The target was a LysM domain-containing protein from the Terrabacteria group, and the sequence used may cover just one domain of it. The binder was a 125-residue nanobody, numbered sequentially along its chain rather than by an antibody scheme. All structures and outcomes here were computed, and experiments might show different effects on binding.

Target sequence: MIPAHPDAKPATNSTVQKYTVQEGDDLYSIAQQFYGDVKLAGMIYQANKKVLGGDPDTLTPGIELTLPSR

Starting nanobody: QVQLVETGGGLVQTGGSLRLSCKASGRIDKDWEMGWFRQAPGKERDFVAKINWGGDSITYADSVKGRFTISRDNASNMVYLLMNNLKPEDTAVYYCAARLVLRVDGVTLRSRPYWGQGTQVTVSS

The predicted pose of the binder on its target:
């Protein structure tokens, strides 16, 4: 199984992670990948309002998102 | 993951009726909007009907209003499309659809639609 992040730490509970959007991603798929819960897409949106702007449903590949700790 | 399976398609004569069923598996709850689309040969997939969790927000395409009824049974994760007074132009593959919809700070977040495999409805003249 390929890890979601090449240098991912064993525990990231107190550490903010960064993630570069890949082709085909949306906030729900990223939430599922990193948190196991598609509904945490809202938490990602709140942490990234500035970069996501007014169209959070369409992500541009290459954008860097902050993935907050749960 | 959400999986959707449609049943109930078939061949019916003009003026006839069919009831399509969609079984959803996975965690479907109050944040999930459900609906039906259809795709005739050589055409794009067209909206038919959608329904929210509570059943109090229902939308139909103009071409099916008064003839089709969407409903859902949240206990069984089923969505239905009752199609009455069928016409040859209703011939299409019918797809069940599900979409997660969240409201966050006044902004609506929508997932990509999850689609079923489709069920063929053929209405003969």
């Amino acid at each position: 199984m390929i890890p979601a992040h090449p240098d991912a730490k064993p525990a990231t509970n107190s550490t903010v992670q960064k993630y570069t959007v890949q082709e085909g991603d949306d906030l729900y798929s990223i939430a599922q990948q990193f948190y196991g819960d598609v509904k945490l897409a809202g938490m990602i949106y709140q942490a990234n309002k500035k970069v996501l702007g007014g169209d959070p449903d369409t992500l541009t590949p290459g954008i860097e998102l902050t993935l907050p700790s749960r | 993951q959400v999986q959707l399976v449609e049943t109930g398609g078939g061949l019916v004569q003009t003026g006839g009726s069919l009831r399509l069923s969609c079984k959803a598996s996975g965690r479907i709850d109050k944040d999930w909007e459900m609906g039906w689309f259809r795709q005739a040969p050589g055409k794009e997939r067209d909206f038919v009907a959608k329904i929210n969790w509570g059943g109090d927000s229902i939308t139909y395409a103009d071409s099916v209003k008064g003839r089709f009824t969407i409903s859902r049974d949240n206990a069984s994760n089923m969505v239905y499309l009752l199609m009455n007074n069928l016409k040859p132009e209703d011939t299409a593959v019918y797809y069940c659809a599900a979409r997660l919809v969240l409201r966050v700070d006044g902004v609506t977040l929508r997932s990509r639609p999850y689609w079923g495999q489709g069920t063929q409805v053929t209405v003969s003249s």

The site spanned helical target residues, including Y28, V38, K39, Y45, Q46 and K49, and loop residues, including G24, P56 and D57. The starting nanobody met it mostly through CDR3, while D29 and D31 of CDR1 formed salt bridges with target K39. Each mutant was built on the best design so far, the incumbent, and compared with it. Substitutions always refer to the nanobody.

The first mutant, K30V, replaced a CDR1 lysine that had no lasting contact with the target. It ranked about level with the starting design and was not kept. The valine also stayed clear of the target, so the charge here seemed to matter little in this pose.

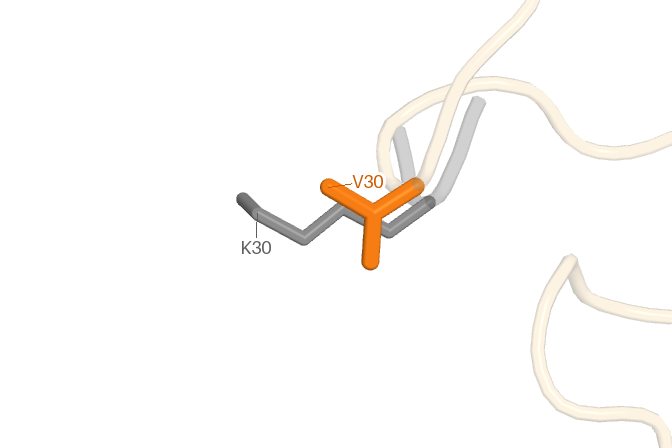
K30V, with no target residue near enough to draw; close-ups show the old side chain in gray, the new one in orange and target residues in blue. Dashes in these pictures mark polar contacts in a single prediction; the text goes by what most predictions agree on, which may be fewer bonds.

L102W+R110F changed two CDR3 residues: L102 lay against target Y28 and K39, and R110 made a backbone hydrogen bond to target D57. The mutant came out far behind in the prediction, and could not be placed reliably on the target. Tryptophan may have been too bulky, or phenylalanine a poor neighbor for the acidic D57, but the two effects could not be separated.

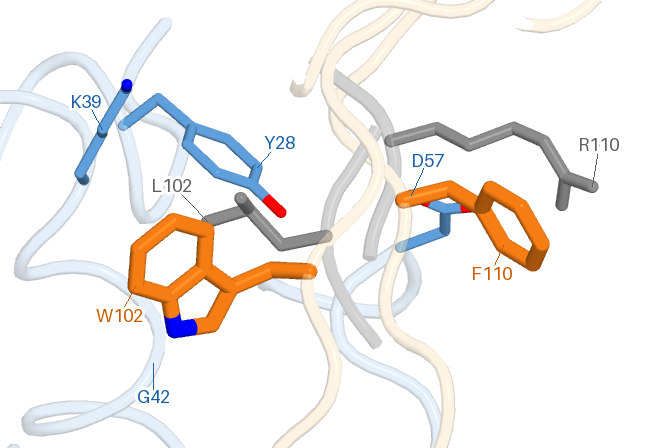
L102W+R110F with target Y28, K39, G42 and D57.

In V104T+L109Y, the original valine touched target Y45 and Q46. The leucine sat among target Y28, Y45 and P56 and made a backbone hydrogen bond to Y28. This pair ranked much lower, with no dependable binding mode. Both substitutions put a hydroxyl into a largely nonpolar contact, and tyrosine also needed more room, so either could have been responsible.

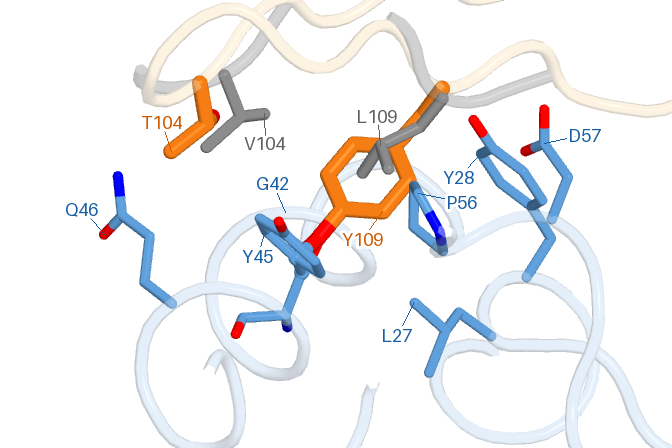
V104T+L109Y with target residues including Y28, Y45, Q46 and P56.

L100A+R110K shortened the CDR3 leucine that touched target Y28, V38 and K39, and exchanged the arginine beside target D57 for lysine. The prediction put it far behind and left its position uncertain. Since lysine kept the positive charge, lost hydrophobic surface at position 100 was a plausible cause, though a specific need for arginine was not excluded.

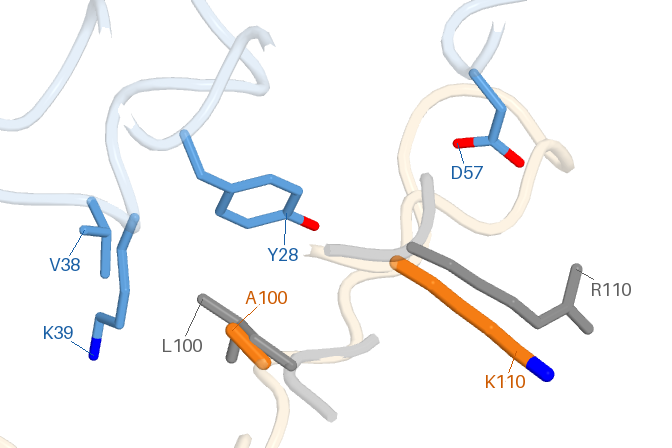
L100A+R110K with target Y28, V38, K39 and D57.

L109K+S111D introduced charges at two residues that both touched target Y28, with L109 also reaching target Y45 and P56. It ranked far below the incumbent, and no convincing complex emerged. Burying a charge against aromatic rings and proline means stripping away its water, which probably counted against one or both substitutions.

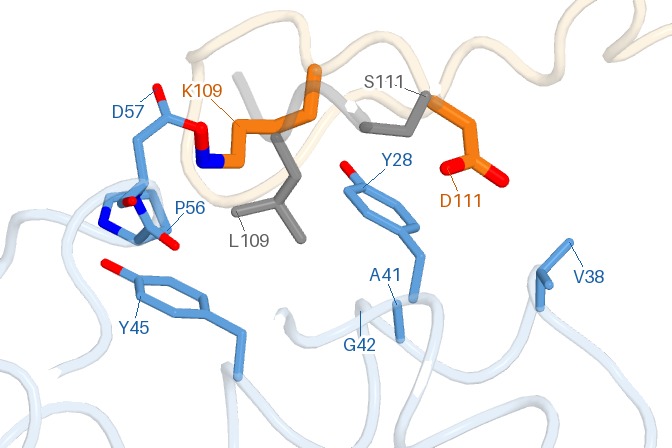
L109K+S111D with target residues including Y28, Y45, P56 and D57.

D29Y+L102M removed a CDR1 salt bridge to target K39 and altered the leucine lying against target Y28 and K39. The mutant came out ahead in the prediction and became the incumbent. Y29 had no steady partner, whereas M102 kept the leucine's contacts and added a backbone hydrogen bond to Y28. Nanobody L109, R110 and R112 gained contacts with target L27, D57 and D26, respectively, while nanobody D31 and L100 lost theirs with K39. Flexible methionine may have let CDR3 settle more closely, although this comparison could not divide the credit.

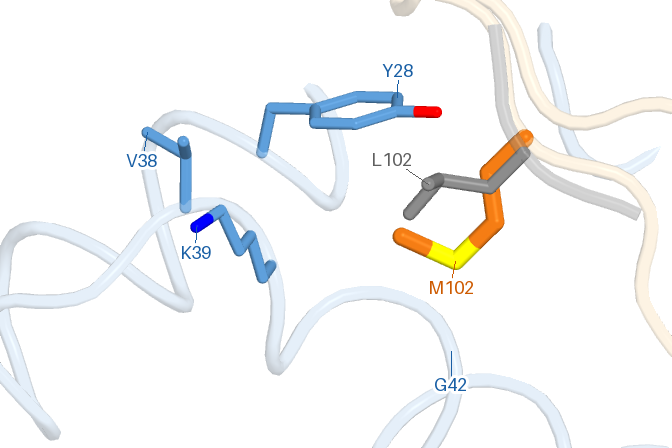
The L102M substitution with target Y28, V38, K39 and G42.

L100F+V104I enlarged two hydrophobic residues, the leucine now touching target Y28 and V38 and the valine touching target Y45 and Q46. It ranked lower and was dropped. I104 reached target G42 as well as the valine's partners, but F100 retained only Y28. The rigid ring may have fitted less well than leucine, and the added contact at position 104 did not translate into an overall gain.

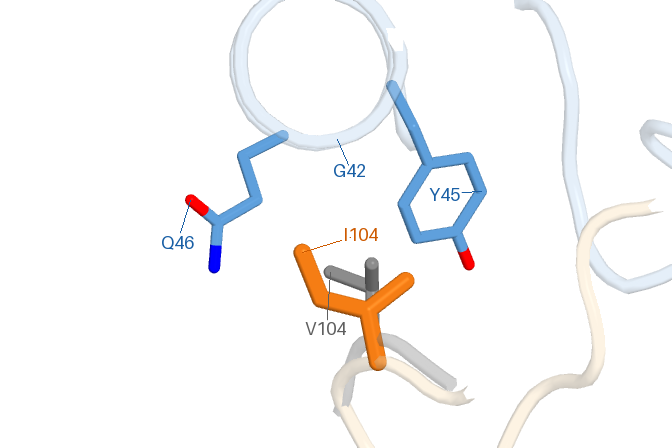
The V104I substitution with target G42, Y45 and Q46.

M102A+T108V trimmed the methionine resting on target Y28 and K39, and replaced a CDR3 threonine that only grazed target P56 and D57. The result came out behind in the prediction. A102 kept the backbone hydrogen bond to Y28 but lost the side-chain packing, V108 remained peripheral, and nanobody D105 no longer packed against target K49. The missing methionine side chain was the likelier cause, suggesting that the hydrogen bond alone was not enough.

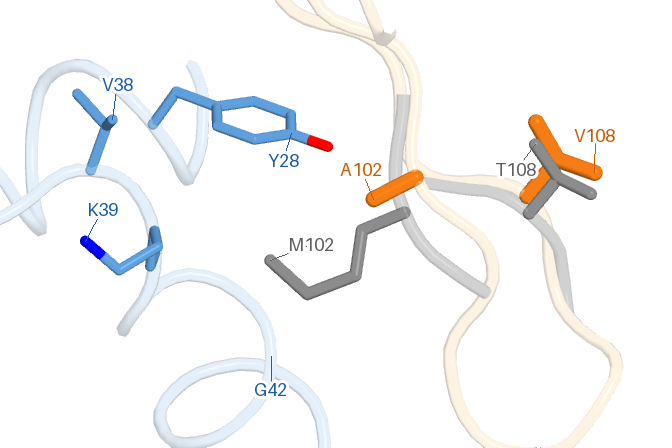
M102A+T108V with target Y28, V38, K39 and G42.

D105N neutralized the CDR3 aspartate that lay against target K49 and formed a salt bridge with it. This single substitution ranked lower. The asparagine merely brushed target Q46 and K49. Because the two side chains are nearly the same size, the loss pointed to the negative charge as the useful feature.

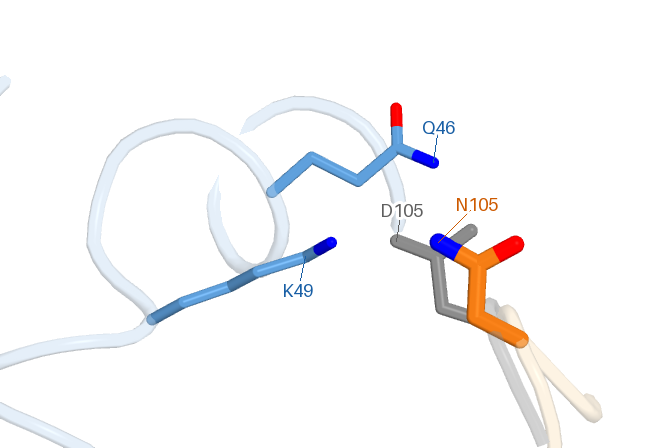
D105N with target Q46 and K49.

L100V+D105V put valine in place of both the leucine touching target Y28 and V38 and the aspartate paired with target K49. It fell far behind in the prediction, without a trustworthy pose. Losing the charge had already proved costly, and the shorter, branched side chain at position 100 may have compounded the damage.

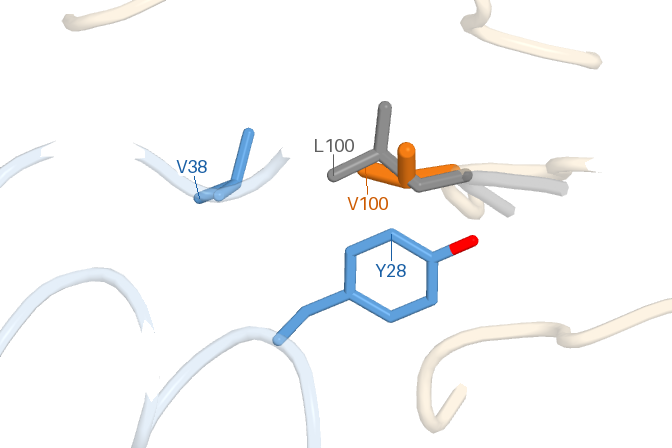
The L100V substitution with target Y28 and V38.

M102L restored the starting leucine where methionine contacted target Y28 and K39, leaving nanobody Y29 in place. The mutant ranked far lower and could not be docked with confidence. Methionine therefore mattered in this background, and D29Y alone did not account for the earlier gain. Leucine had been tolerated in the starting design, perhaps because the salt bridge from nanobody D29 helped hold that pose.

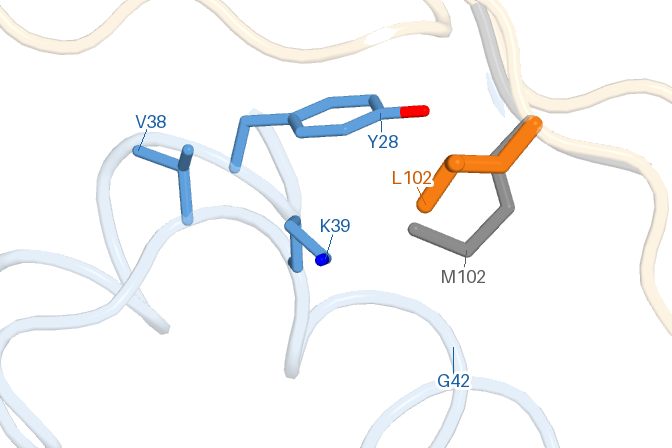
M102L with target Y28, V38, K39 and G42.

K30V+G54S combined the earlier CDR1 substitution with one in CDR2, at residues that both lacked stable target contacts. It ranked higher, and both substitutions were carried forward. V30 now touched target K39, S54 stayed off the interface, and nanobody R112 gained a hydrogen bond to the backbone of target D25. Replacing a positive charge near K39 with a nonpolar group may have helped. However, K30V alone had made no difference in the starting design, so the gain could have depended on S54 or on the substitutions already adopted.

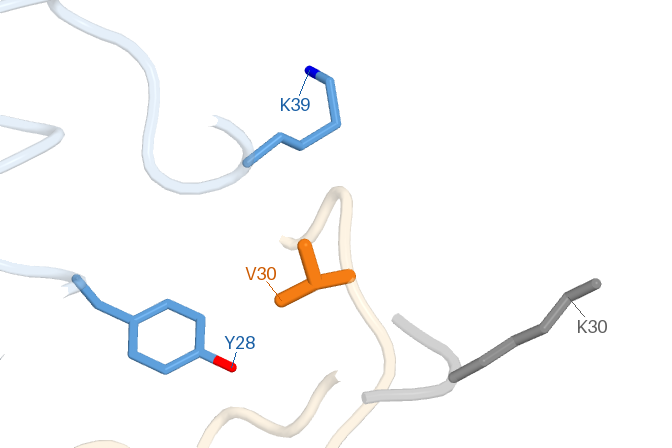
K30V with target Y28 and K39, the earlier binder superposed on the mutant's pose.

L100W+S111F placed large aromatics at the leucine touching target Y28 and V38 and the serine touching target Y28. The prediction left it far behind the incumbent, with no well-defined complex. Crowding around Y28 was a reasonable explanation, though either ring might have caused it.

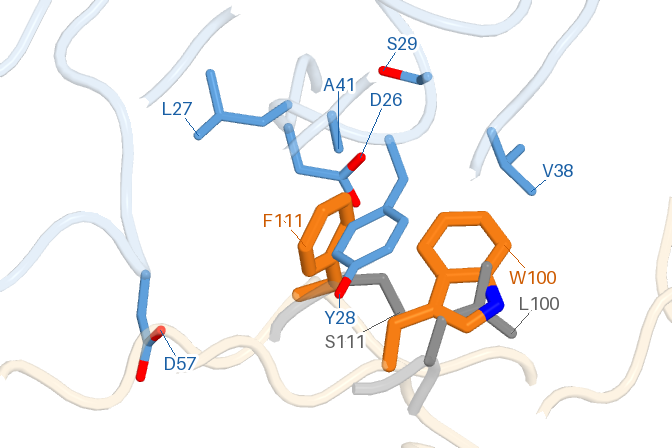
L100W+S111F superposed on the incumbent's pose, with target residues including D26, Y28, S29 and V38.

S111D+R112F changed the serine beside target Y28 and the neighboring CDR3 arginine, which hydrogen-bonded to the backbone of target G24 and D25 and, through its own backbone, to target D26. The pair ranked much lower and yielded no reliable pose. Together the substitutions removed a positive charge and added a negative one near an acidic loop. Phenylalanine also lacked the arginine's side-chain hydrogen-bond donors, so repulsion and lost bonds may both have contributed.

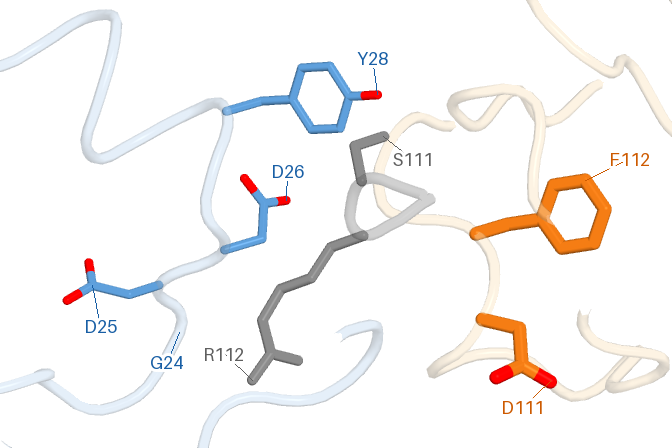
S111D+R112F superposed on the incumbent's pose, with target G24, D25, D26 and Y28.

W32K replaced a CDR1 tryptophan that made no sustained contact with the target. It came out ahead in the prediction and took over as the incumbent. The lysine made no such contact either, but nanobody R27 now hydrogen-bonded to target Q32 and touched target V38, while nanobody Y29 lost a contact it had picked up with target K39. The benefit appeared indirect, perhaps arising from a rearrangement of CDR1 once the bulky ring was gone.

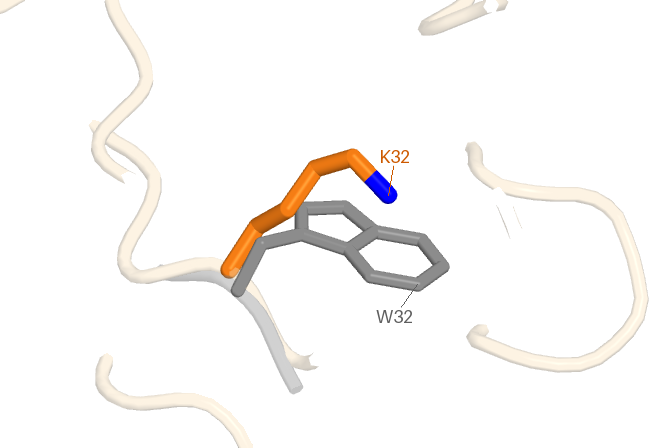
W32K, with no target residue close enough to be drawn.

L109Q+S111W made the leucine among target Y28, Y45 and P56 polar and greatly enlarged the serine next to Y28. This mutant ranked far lower, and its placement was unresolved. As with the other substitutions at these positions, a polar group in the hydrophobic patch or a poor fit beside Y28 could have explained the result.

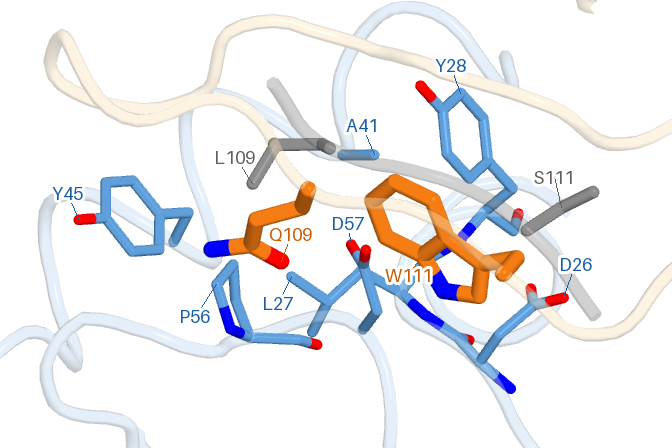
L109Q+S111W superposed on the incumbent's pose, with target residues including Y28, Y45, P56 and D57.

T108V, this time alone, changed a threonine that only skimmed target D57. Its ranking was essentially unchanged, and the incumbent stayed. The valine was just as marginal, and nanobody Y29 regained contact with target K39 without evident benefit. This supported M102A as the source of the loss in M102A+T108V, although the backgrounds differed.

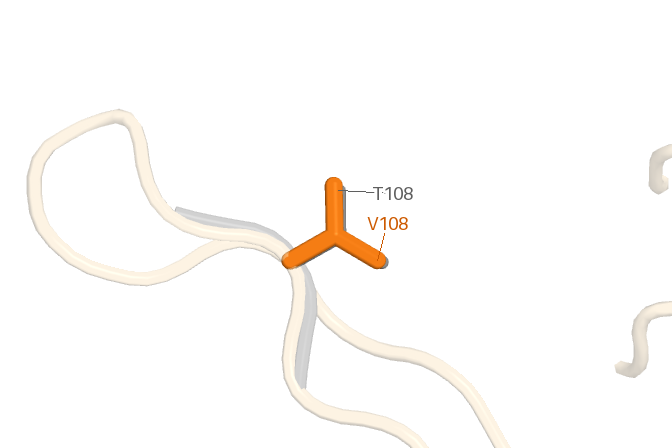
T108V, with no target residue within drawing range.

The best design overall carried D29Y+K30V+W32K+G54S+L102M. It ranked far higher than the starting nanobody, and its interface was predicted with moderate confidence.

Final nanobody: QVQLVETGGGLVQTGGSLRLSCKASGRIYVDKEMGWFRQAPGKERDFVAKINWSGDSITYADSVKGRFTISRDNASNMVYLLMNNLKPEDTAVYYCAARLVMRVDGVTLRSRPYWGQGTQVTVSS

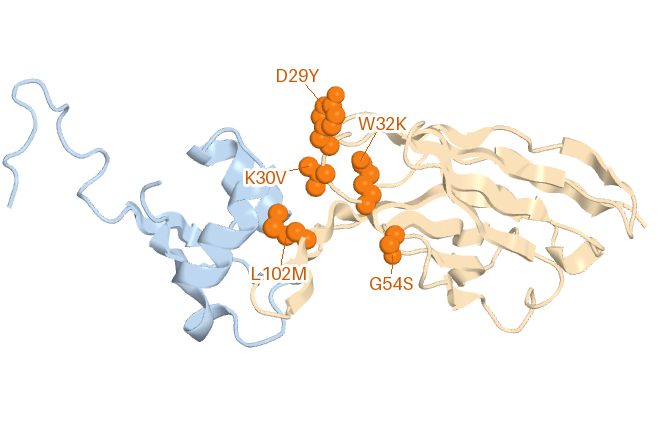
The whole final complex, with the target in pale blue, the nanobody in pale orange and side chains that differ from the start as orange spheres.

For this target, the predictions favored a CDR3 that covered Y28 and Y45 with medium-sized nonpolar side chains. Nanobody L100 and M102 lay against target Y28, V104 against target G42, Y45 and Q46, and V107 and L109 against target Y45 and P56. Backbone hydrogen bonds from M102 and L109 to Y28, and a small serine at position 111, completed this core. Around it, the favored design matched the target's charges, with nanobody D105 at target K49, R110 at target D57 and R112 along the target loop from G24 to D26. In CDR1, R27 reached target Q32 and V38, and positions with little direct contact offered room for improvement.

The clearest things to avoid were neutralizing nanobody D105 and returning M102 to leucine once D29 was gone. The predictions also disfavored mutants with larger or smaller residues at 100, alanine or tryptophan at 102, polar or charged residues at 109, acidic or bulky residues at 111, or either arginine at 110 and 112 replaced. Those substitutions were tested only in pairs, so their individual costs remained uncertain.